Interviewer: The target is the exosporium leader peptide from Bacillales.

Target sequence: MAQLIDFASQEVSIGQMSLPLNLPAGTEVLLTSIFLNIANANVEVELSATVGWEAQLSLLPLVPEVIFRIRRGGFTPASTLIFQTTDSVFLGAGNLIPVLTSDLTTSLQRSDSPDTPTIAGTYQQYFLTAQLSGTGGATINGPVTLLGSIIG

Starting minibinder: MKYIFEDEDEEIEVEVDVEVDEDVEVEVEVERDDGKVTITITYETSSGLYLRNRIEVYGKNLKRVRRVRRR

The predicted pose of the binder on its target:
Amino acid sequence: MAQLIDFASQEVSIGQMSLPLNLPAGTEVLLTSIFLNIANANVEVELSATVGWEAQLSLLPLVPEVIFRIRRGGFTPASTLIFQTTDSVFLGAGNLIPVLTSDLTTSLQRSDSPDTPTIAGTYQQYFLTAQLSGTGGATINGPVTLLGSIIG
Amino acid sequence: MKYIFEDEDEEIEVEVDVEVDEDVEVEVEVERDDGKVTITITYETSSGLYLRNRIEVYGKNLKRVRRVRRR
């Protein structure tokens, strides 16, 4: 029988980051984090996140991209990467209609698998980050949610 | 709508749900490299706006369905 062993959720409020957030080019920015109590080394951790964001488009052929990542143990490039997804929005060739912004919602879901080392008996912190890449701009408008559950 | 990609070792199922006010064409590409599966979903709308989502998944036995929704 599967049991919910621990659950954590975080929706970003004003605390460490203000929304809306204009993403700096090329820098991985922390959006939010959660803690989960890892009672056993071989549990499955289910992670999901939702991020509302706005692509800044232009009459120029810009392709804004946002990389969303979930990391464990930190939010730096050296921190363990659990998952990433890259979203982009762009105008096709020959489009002359001025579309300056596009609102998007990115949802992601991933298990932190048994093949990923976990530290039993301690709290483990998971981080949701965003990084603007490509050309153009992006703004995180929210919501920003990060949920985690442990099923044993 | 489901897209099934078969490889010699496993089958990858991608489910795509689209909620937009216009017709869209959907293209799904799956690449496997160095223990990583990359799924690229490109939506072409009738207005000429393209949305692209690239999902990178590590490990094996990848049956988890990913959905991309637009508002």

Designer: All structures and binding outcomes here are computed, not measured.

Interviewer: The first variant changes the binder's fifth strand with G48H and I55L. G48 makes a backbone hydrogen bond with target G92, and I55 rests against target F83. What happens?

Designer: It ranks about the same, so the start remains the working design. H48 keeps the bond and reaches target G94 and N95. L55 still meets F83, suggesting that either hydrophobic side chain suits that ring.

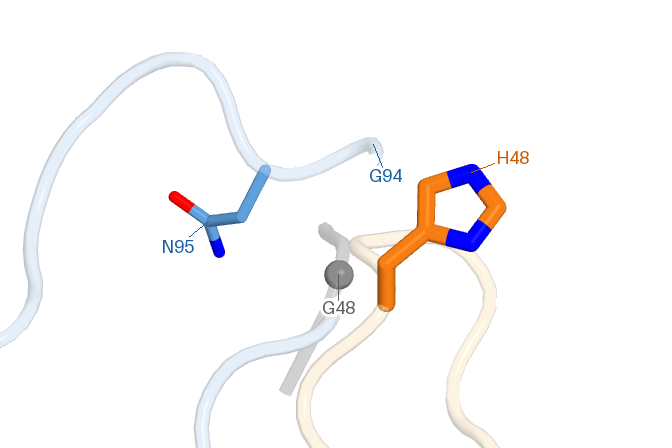
G48H near target G94 and N95, with the old side chain gray, the new one orange and target residues blue. Only one of the repeated predictions is pictured each time, with dashes for its possible hydrogen bonds; the text follows the consensus of the predictions, so the two can differ.

Interviewer: What about G48S with Y50I? Y50 pairs its backbone with target F90 and lies against F90 and G92.

Designer: Predicted binding is essentially unchanged, and neither is kept. I50 preserves those contacts and S48 nestles against target G92, G94 and N95, while binder L49 loses target L91. Position 50 apparently needs no aromatic ring.

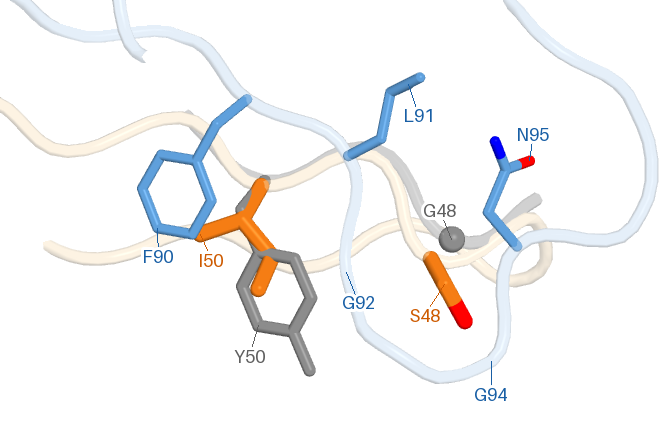
Y50I and G48S with target F90, L91, G92, G94 and N95.

Interviewer: Next come R52H and R67M. R52 pairs with target S88's backbone and leans on F90, while R67, in the sixth strand, grazes target S107.

Designer: The variant ranks level and is set aside. H52 keeps the pairing but leaves F90, and M67 meets target L108. Elsewhere, a backbone bond to target I82 appears as packing against T86 and D87 goes, so gains may offset losses.

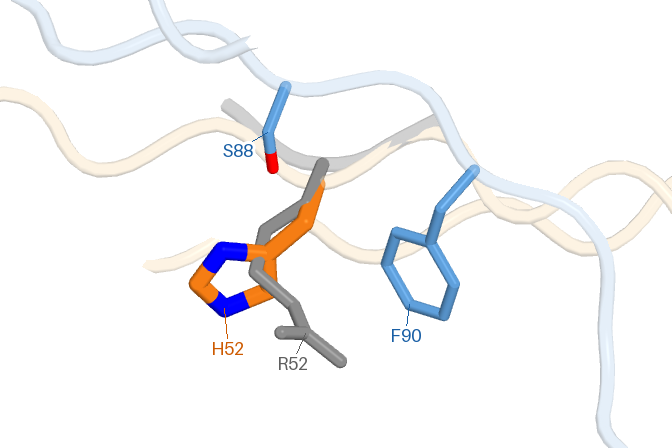
R52H beside target S88 and F90.

Interviewer: And R66P with R70K, in the sixth strand? R66 brushes target S107 and Q109, and R70 brushes target L104 and T105.

Designer: They are expected to make no real difference and are dropped. Neither new residue holds a lasting contact, so those light touches probably matter little.

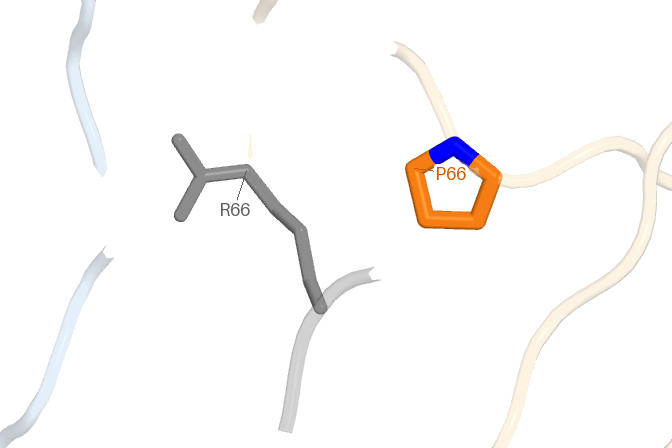
R66P, with the old binder laid onto the new pose and no target residue close enough to draw.

Interviewer: L49 and L51 both lie against target V89, and L49 also meets L91. How do L49F and L51F fare?

Designer: They rank about even with the working design, which stays. The variant's placement on the target is uncertain, so I can't say what the rings touch.

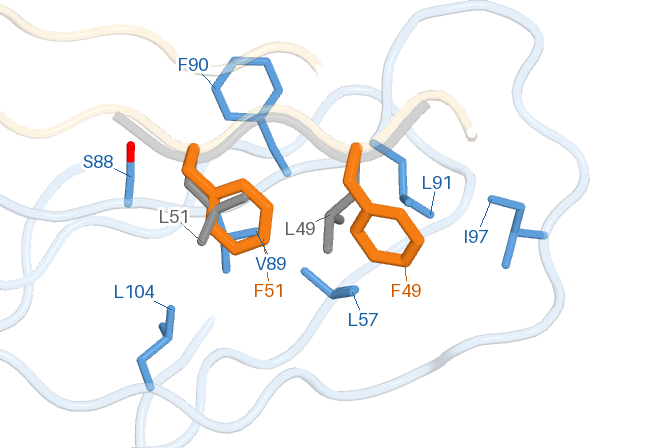
L49F and L51F with target residues including V89, L91 and L104.

Interviewer: What about G48Y and L49W, where the binder meets target G92, V89 and L91?

Designer: That variant underperforms in silico and is discarded. No reliable binding arrangement emerges. Adjacent bulky rings may be hard to accommodate, but no contacts confirm that.

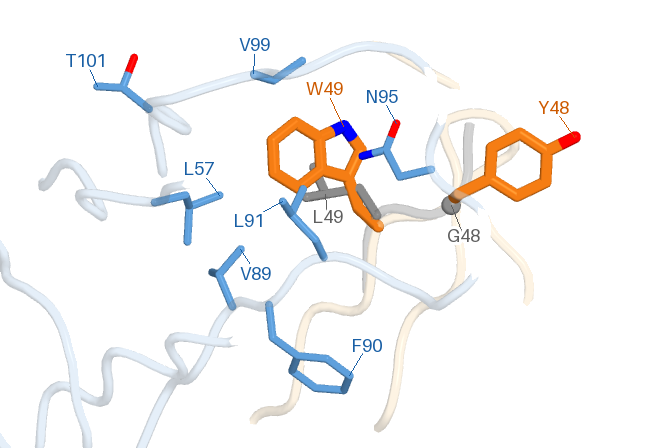
L49W and G48Y with target residues including V89, F90, L91 and N95.

Interviewer: V14I and D33E sit in the second and third strands, where neither original residue consistently touches the target.

Designer: The ranking holds steady, and neither carries forward. The new residues also stay off the interface, which likely explains it, although binder R52 gains a hydrogen bond to target S88.

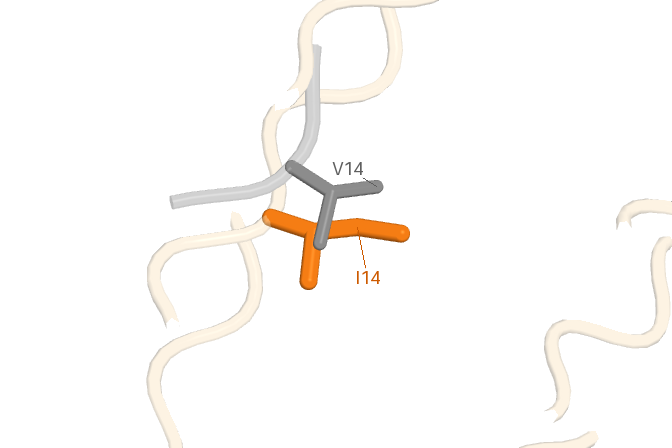
V14I, with no target residue near enough to show.

Interviewer: Now L49H and R71Y. L49 contacts target V89 and L91, while R71, at the binder's tip, has no stable partner.

Designer: Predicted binding is similar, so the working design stands. H49 only skims target N95, and Y71 skims target D103 to T105. Packing against target T86 and D87 also goes. The contacts don't explain why these losses are tolerated.

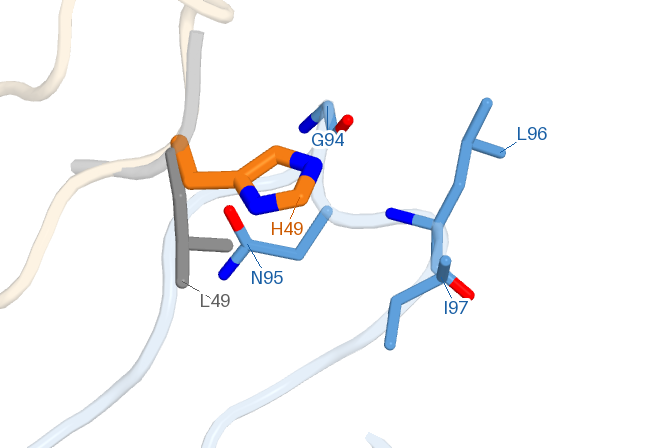
L49H near target G94 to I97, with the old binder laid onto the new pose.

Interviewer: What do N53S and Y58F do in the fifth strand? N53 hydrogen-bonds to target T85, D87 and the backbone of T86, and Y58 rests on target L81.

Designer: They outperform the start in silico and give a new working design. S53 retains the bond to D87, and F58 stays on L81. A smaller polar residue may fit more easily, or a ring without its hydroxyl may suit the leucine, but the effects aren't separated.

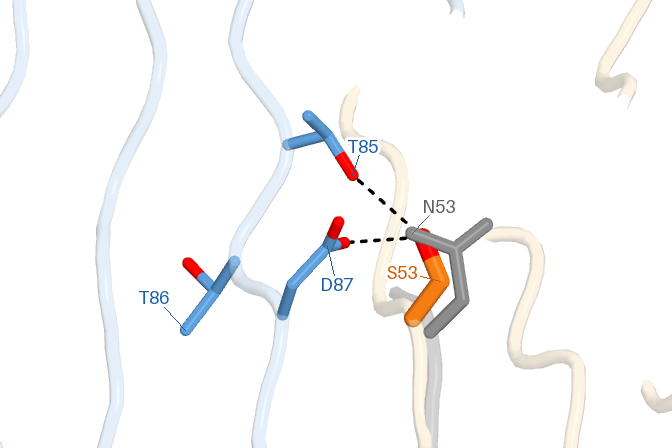
N53S with target T85, T86 and D87.

Interviewer: From there, what about K63Q in a loop and R66K in the sixth strand? Neither position now has a persistent target contact.

Designer: The rank is much the same, and both are left behind. Q63 settles against target R110 and K66 grazes target S107 to Q109, apparently adding little.

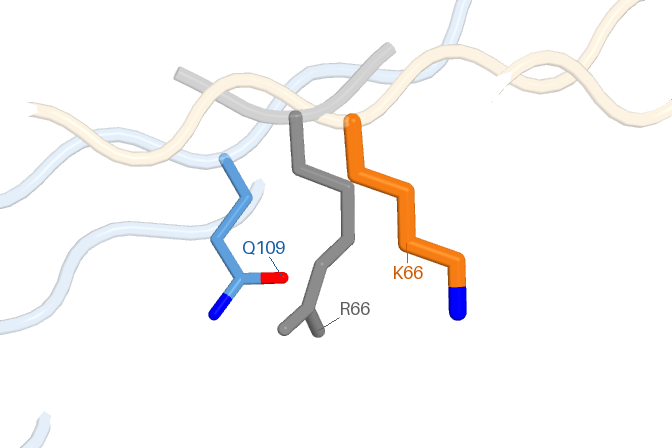
R66K beside target Q109.

Interviewer: Consider L51P and R54I. L51 touches target V89 and L104, while R54 lies against target T86 and pairs with its backbone.

Designer: This variant is predicted to bind more weakly and isn't adopted. P51 keeps V89 but loses L104, and I54 keeps the pairing and adds a bond to target T85. Binder R52 leaves target F90 and forms a salt bridge with target E65. Proline may distort the strand, or losing the arginine may hurt.

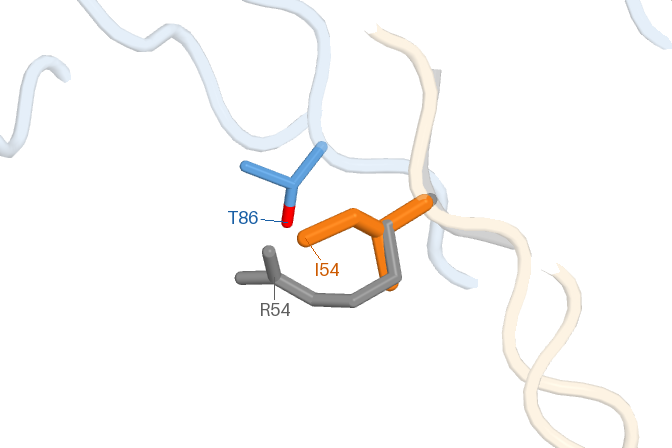
R54I next to target T86.

Interviewer: And R54L with E56D? R54 pairs with target T86, and E56 holds target Q84 through backbone pairing, a further hydrogen bond and packing.

Designer: It ranks far worse, so both are rejected. Its position on the target is too uncertain to read contacts. Aspartate's shorter reach or the missing positive charge at 54 could be responsible.

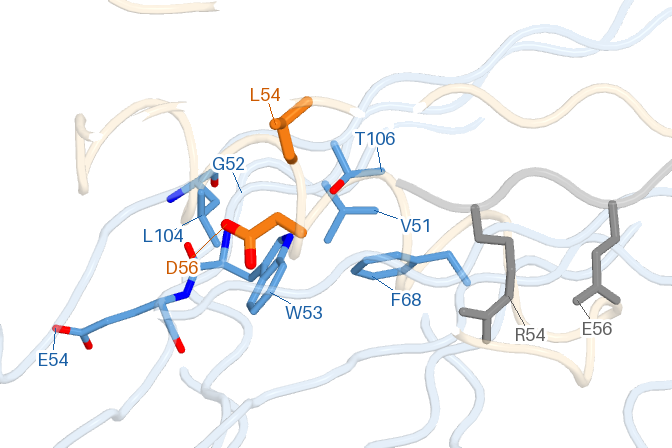
R54L and E56D, with the variant laid onto the earlier design's pose, near target residues including W53, F68 and L104.

Interviewer: How about L51I and V65L? L51 sits against target V89 and L104, and V65, in the sixth strand, has no regular partner.

Designer: They are expected to be neutral and aren't retained. I51 keeps only L104, while L65 pairs with target L108's backbone. These conservative swaps may simply trade contacts.

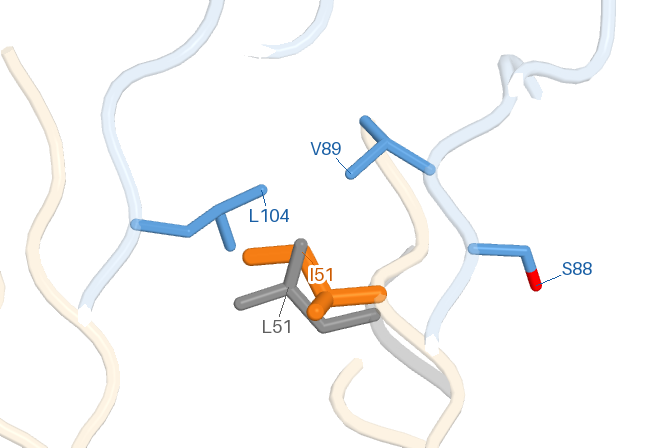
L51I with target S88, V89 and L104.

Interviewer: Next are L62Y, R69Q and R71Q. Loop residue L62 brushes target R110, sixth-strand R69 forms a salt bridge with target D87, and R71 has no lasting contact.

Designer: Together they rank better and enter the working design. The bridge disappears, leaving light touches: Y62 on target Q109, Q69 on target D103 and L104, and Q71 on target T101 and S102. Those contacts don't account for the gain.

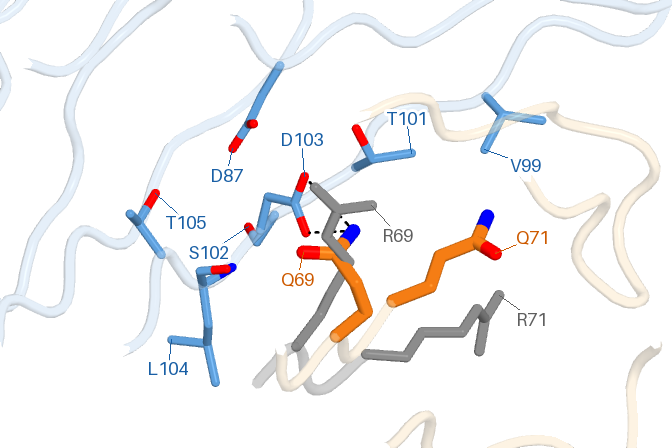
R69Q and R71Q with target D87, V99 and T101 to T105.

Interviewer: What about L51F with N61D? L51 currently rests on target V89, and loop residue N61 skims target R110, S111 and S113.

Designer: The pair is predicted to bind more tightly, and both carry forward. F51 lies against target D87, and D61 pairs with target S111's backbone. Binder R52 and R67 gain hydrogen bonds to target S88 and T85, respectively. A better anchored loop may contribute, though neither change is isolated.

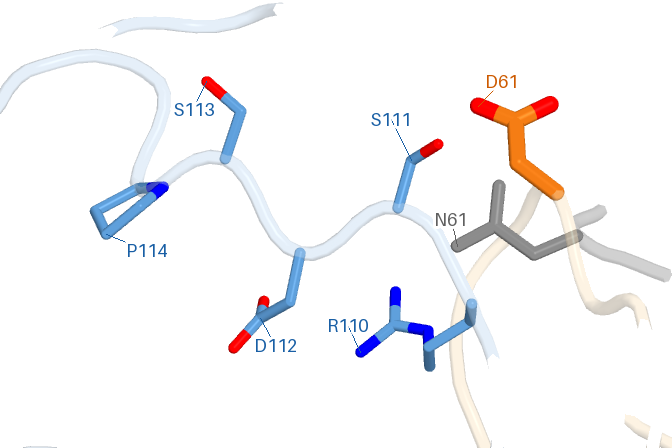
N61D alongside target R110 to P114.

Interviewer: Now Y50E, R54E and V57A, all in the fifth strand. Y50 contacts target F90 and G92, R54 pairs with target T86, and V57 meets target L108.

Designer: They are expected to hurt greatly and are dropped. E50 and E54 keep their backbone bonds, A57 only grazes target R110, and binder K63 loses its salt bridge with target E44. Added negative charge may be unwelcome on a face bearing E44, E46 and D87.

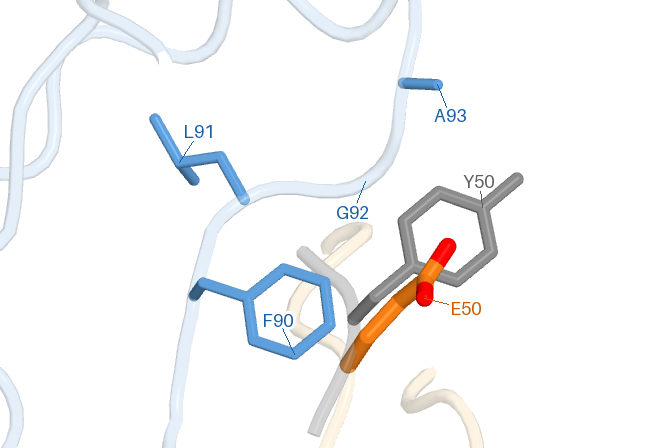
Y50E with target F90, L91, G92 and A93.

Interviewer: And just Y50E and V57A, starting from those same contacts with target F90, G92 and L108?

Designer: That ranks on par with the working design, which stays. E50 still holds F90, and A57 brushes target I82 and F83. The comparison points to R54E as the damaging change in that combination, plausibly through charge, since its backbone bond survives.

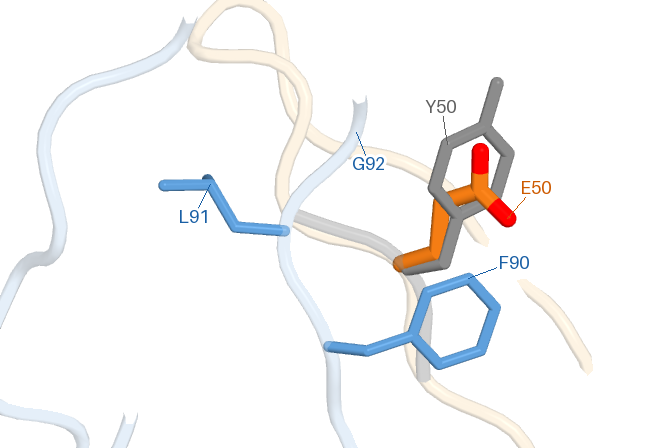
Y50E near target F90, L91 and G92.

Interviewer: What about Y50E with V65I? Y50 again contacts target F90 and G92, and V65 now leans on target L108.

Designer: This variant outperforms the working design in silico and replaces it. E50 keeps only its backbone pairing, I65 lightly touches target T106 to L108, and binder Y62 gains packing against L108. That rearrangement may help, but neither change can take sole credit.

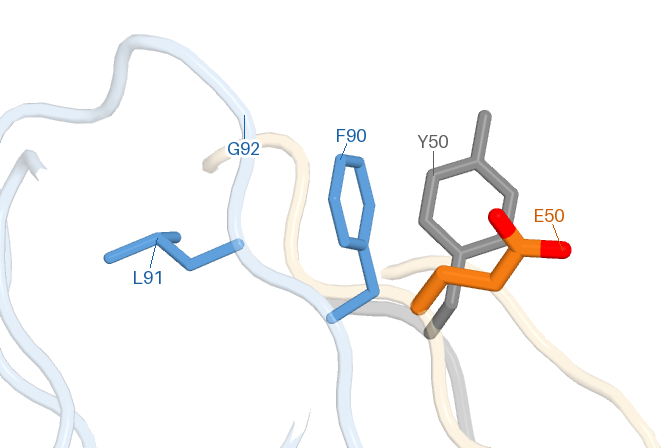
Y50E beside target F90, L91 and G92.

Interviewer: Which design is best overall?

Designer: That one, which ranks far better than the start and has a confidently predicted interface. It carries Y50E, L51F, N53S, Y58F, N61D, L62Y, V65I, R69Q and R71Q.

Final sequence: MKYIFEDEDEEIEVEVDVEVDEDVEVEVEVERDDGKVTITITYETSSGLEFRSRIEVFGKDYKRIRRVQRQ

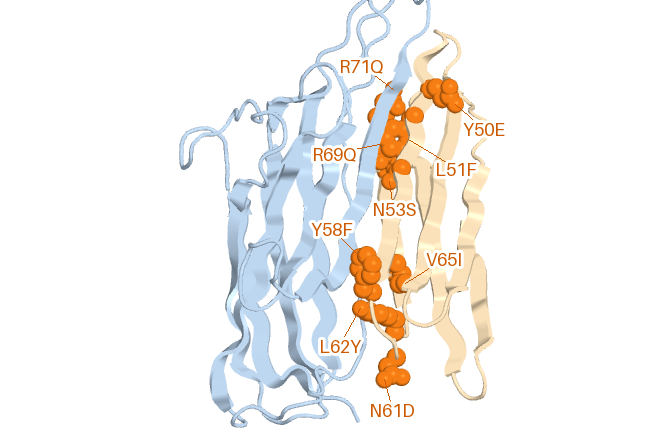
The final complex, with the target pale blue, the binder pale orange and side chains that differ from the start as orange spheres.

Interviewer: So what does this target want from a binder?

Designer: The predictions favor a strand running along the target's own, with binder positions 50, 52, 54, 56 and 58 pairing their backbones with target F90, S88, T86, Q84 and I82. Hydrophobic side chains suit both ends. Binder L49 meets target V89, L91 and P98, F51 meets L100, I55 and V57 meet F83, and F58 meets L81 and I82. Between them, small polar S53 bonds to target T85 and D87.

The following loop and strand add largely polar support. Binder Y62 lies against target L108 and R110, K63 pairs with target Q109, and Q69 bonds to target S102. Positively charged R64 and R67 form salt bridges with target E46 and D87.

The predictions also favor keeping arginine at 54, since every variant replacing it ranks worse, though only glutamate's effect is separated from its companion changes. With less certainty, they argue against proline at 51, aspartate at 56, and bulky aromatics at 48 and 49 together.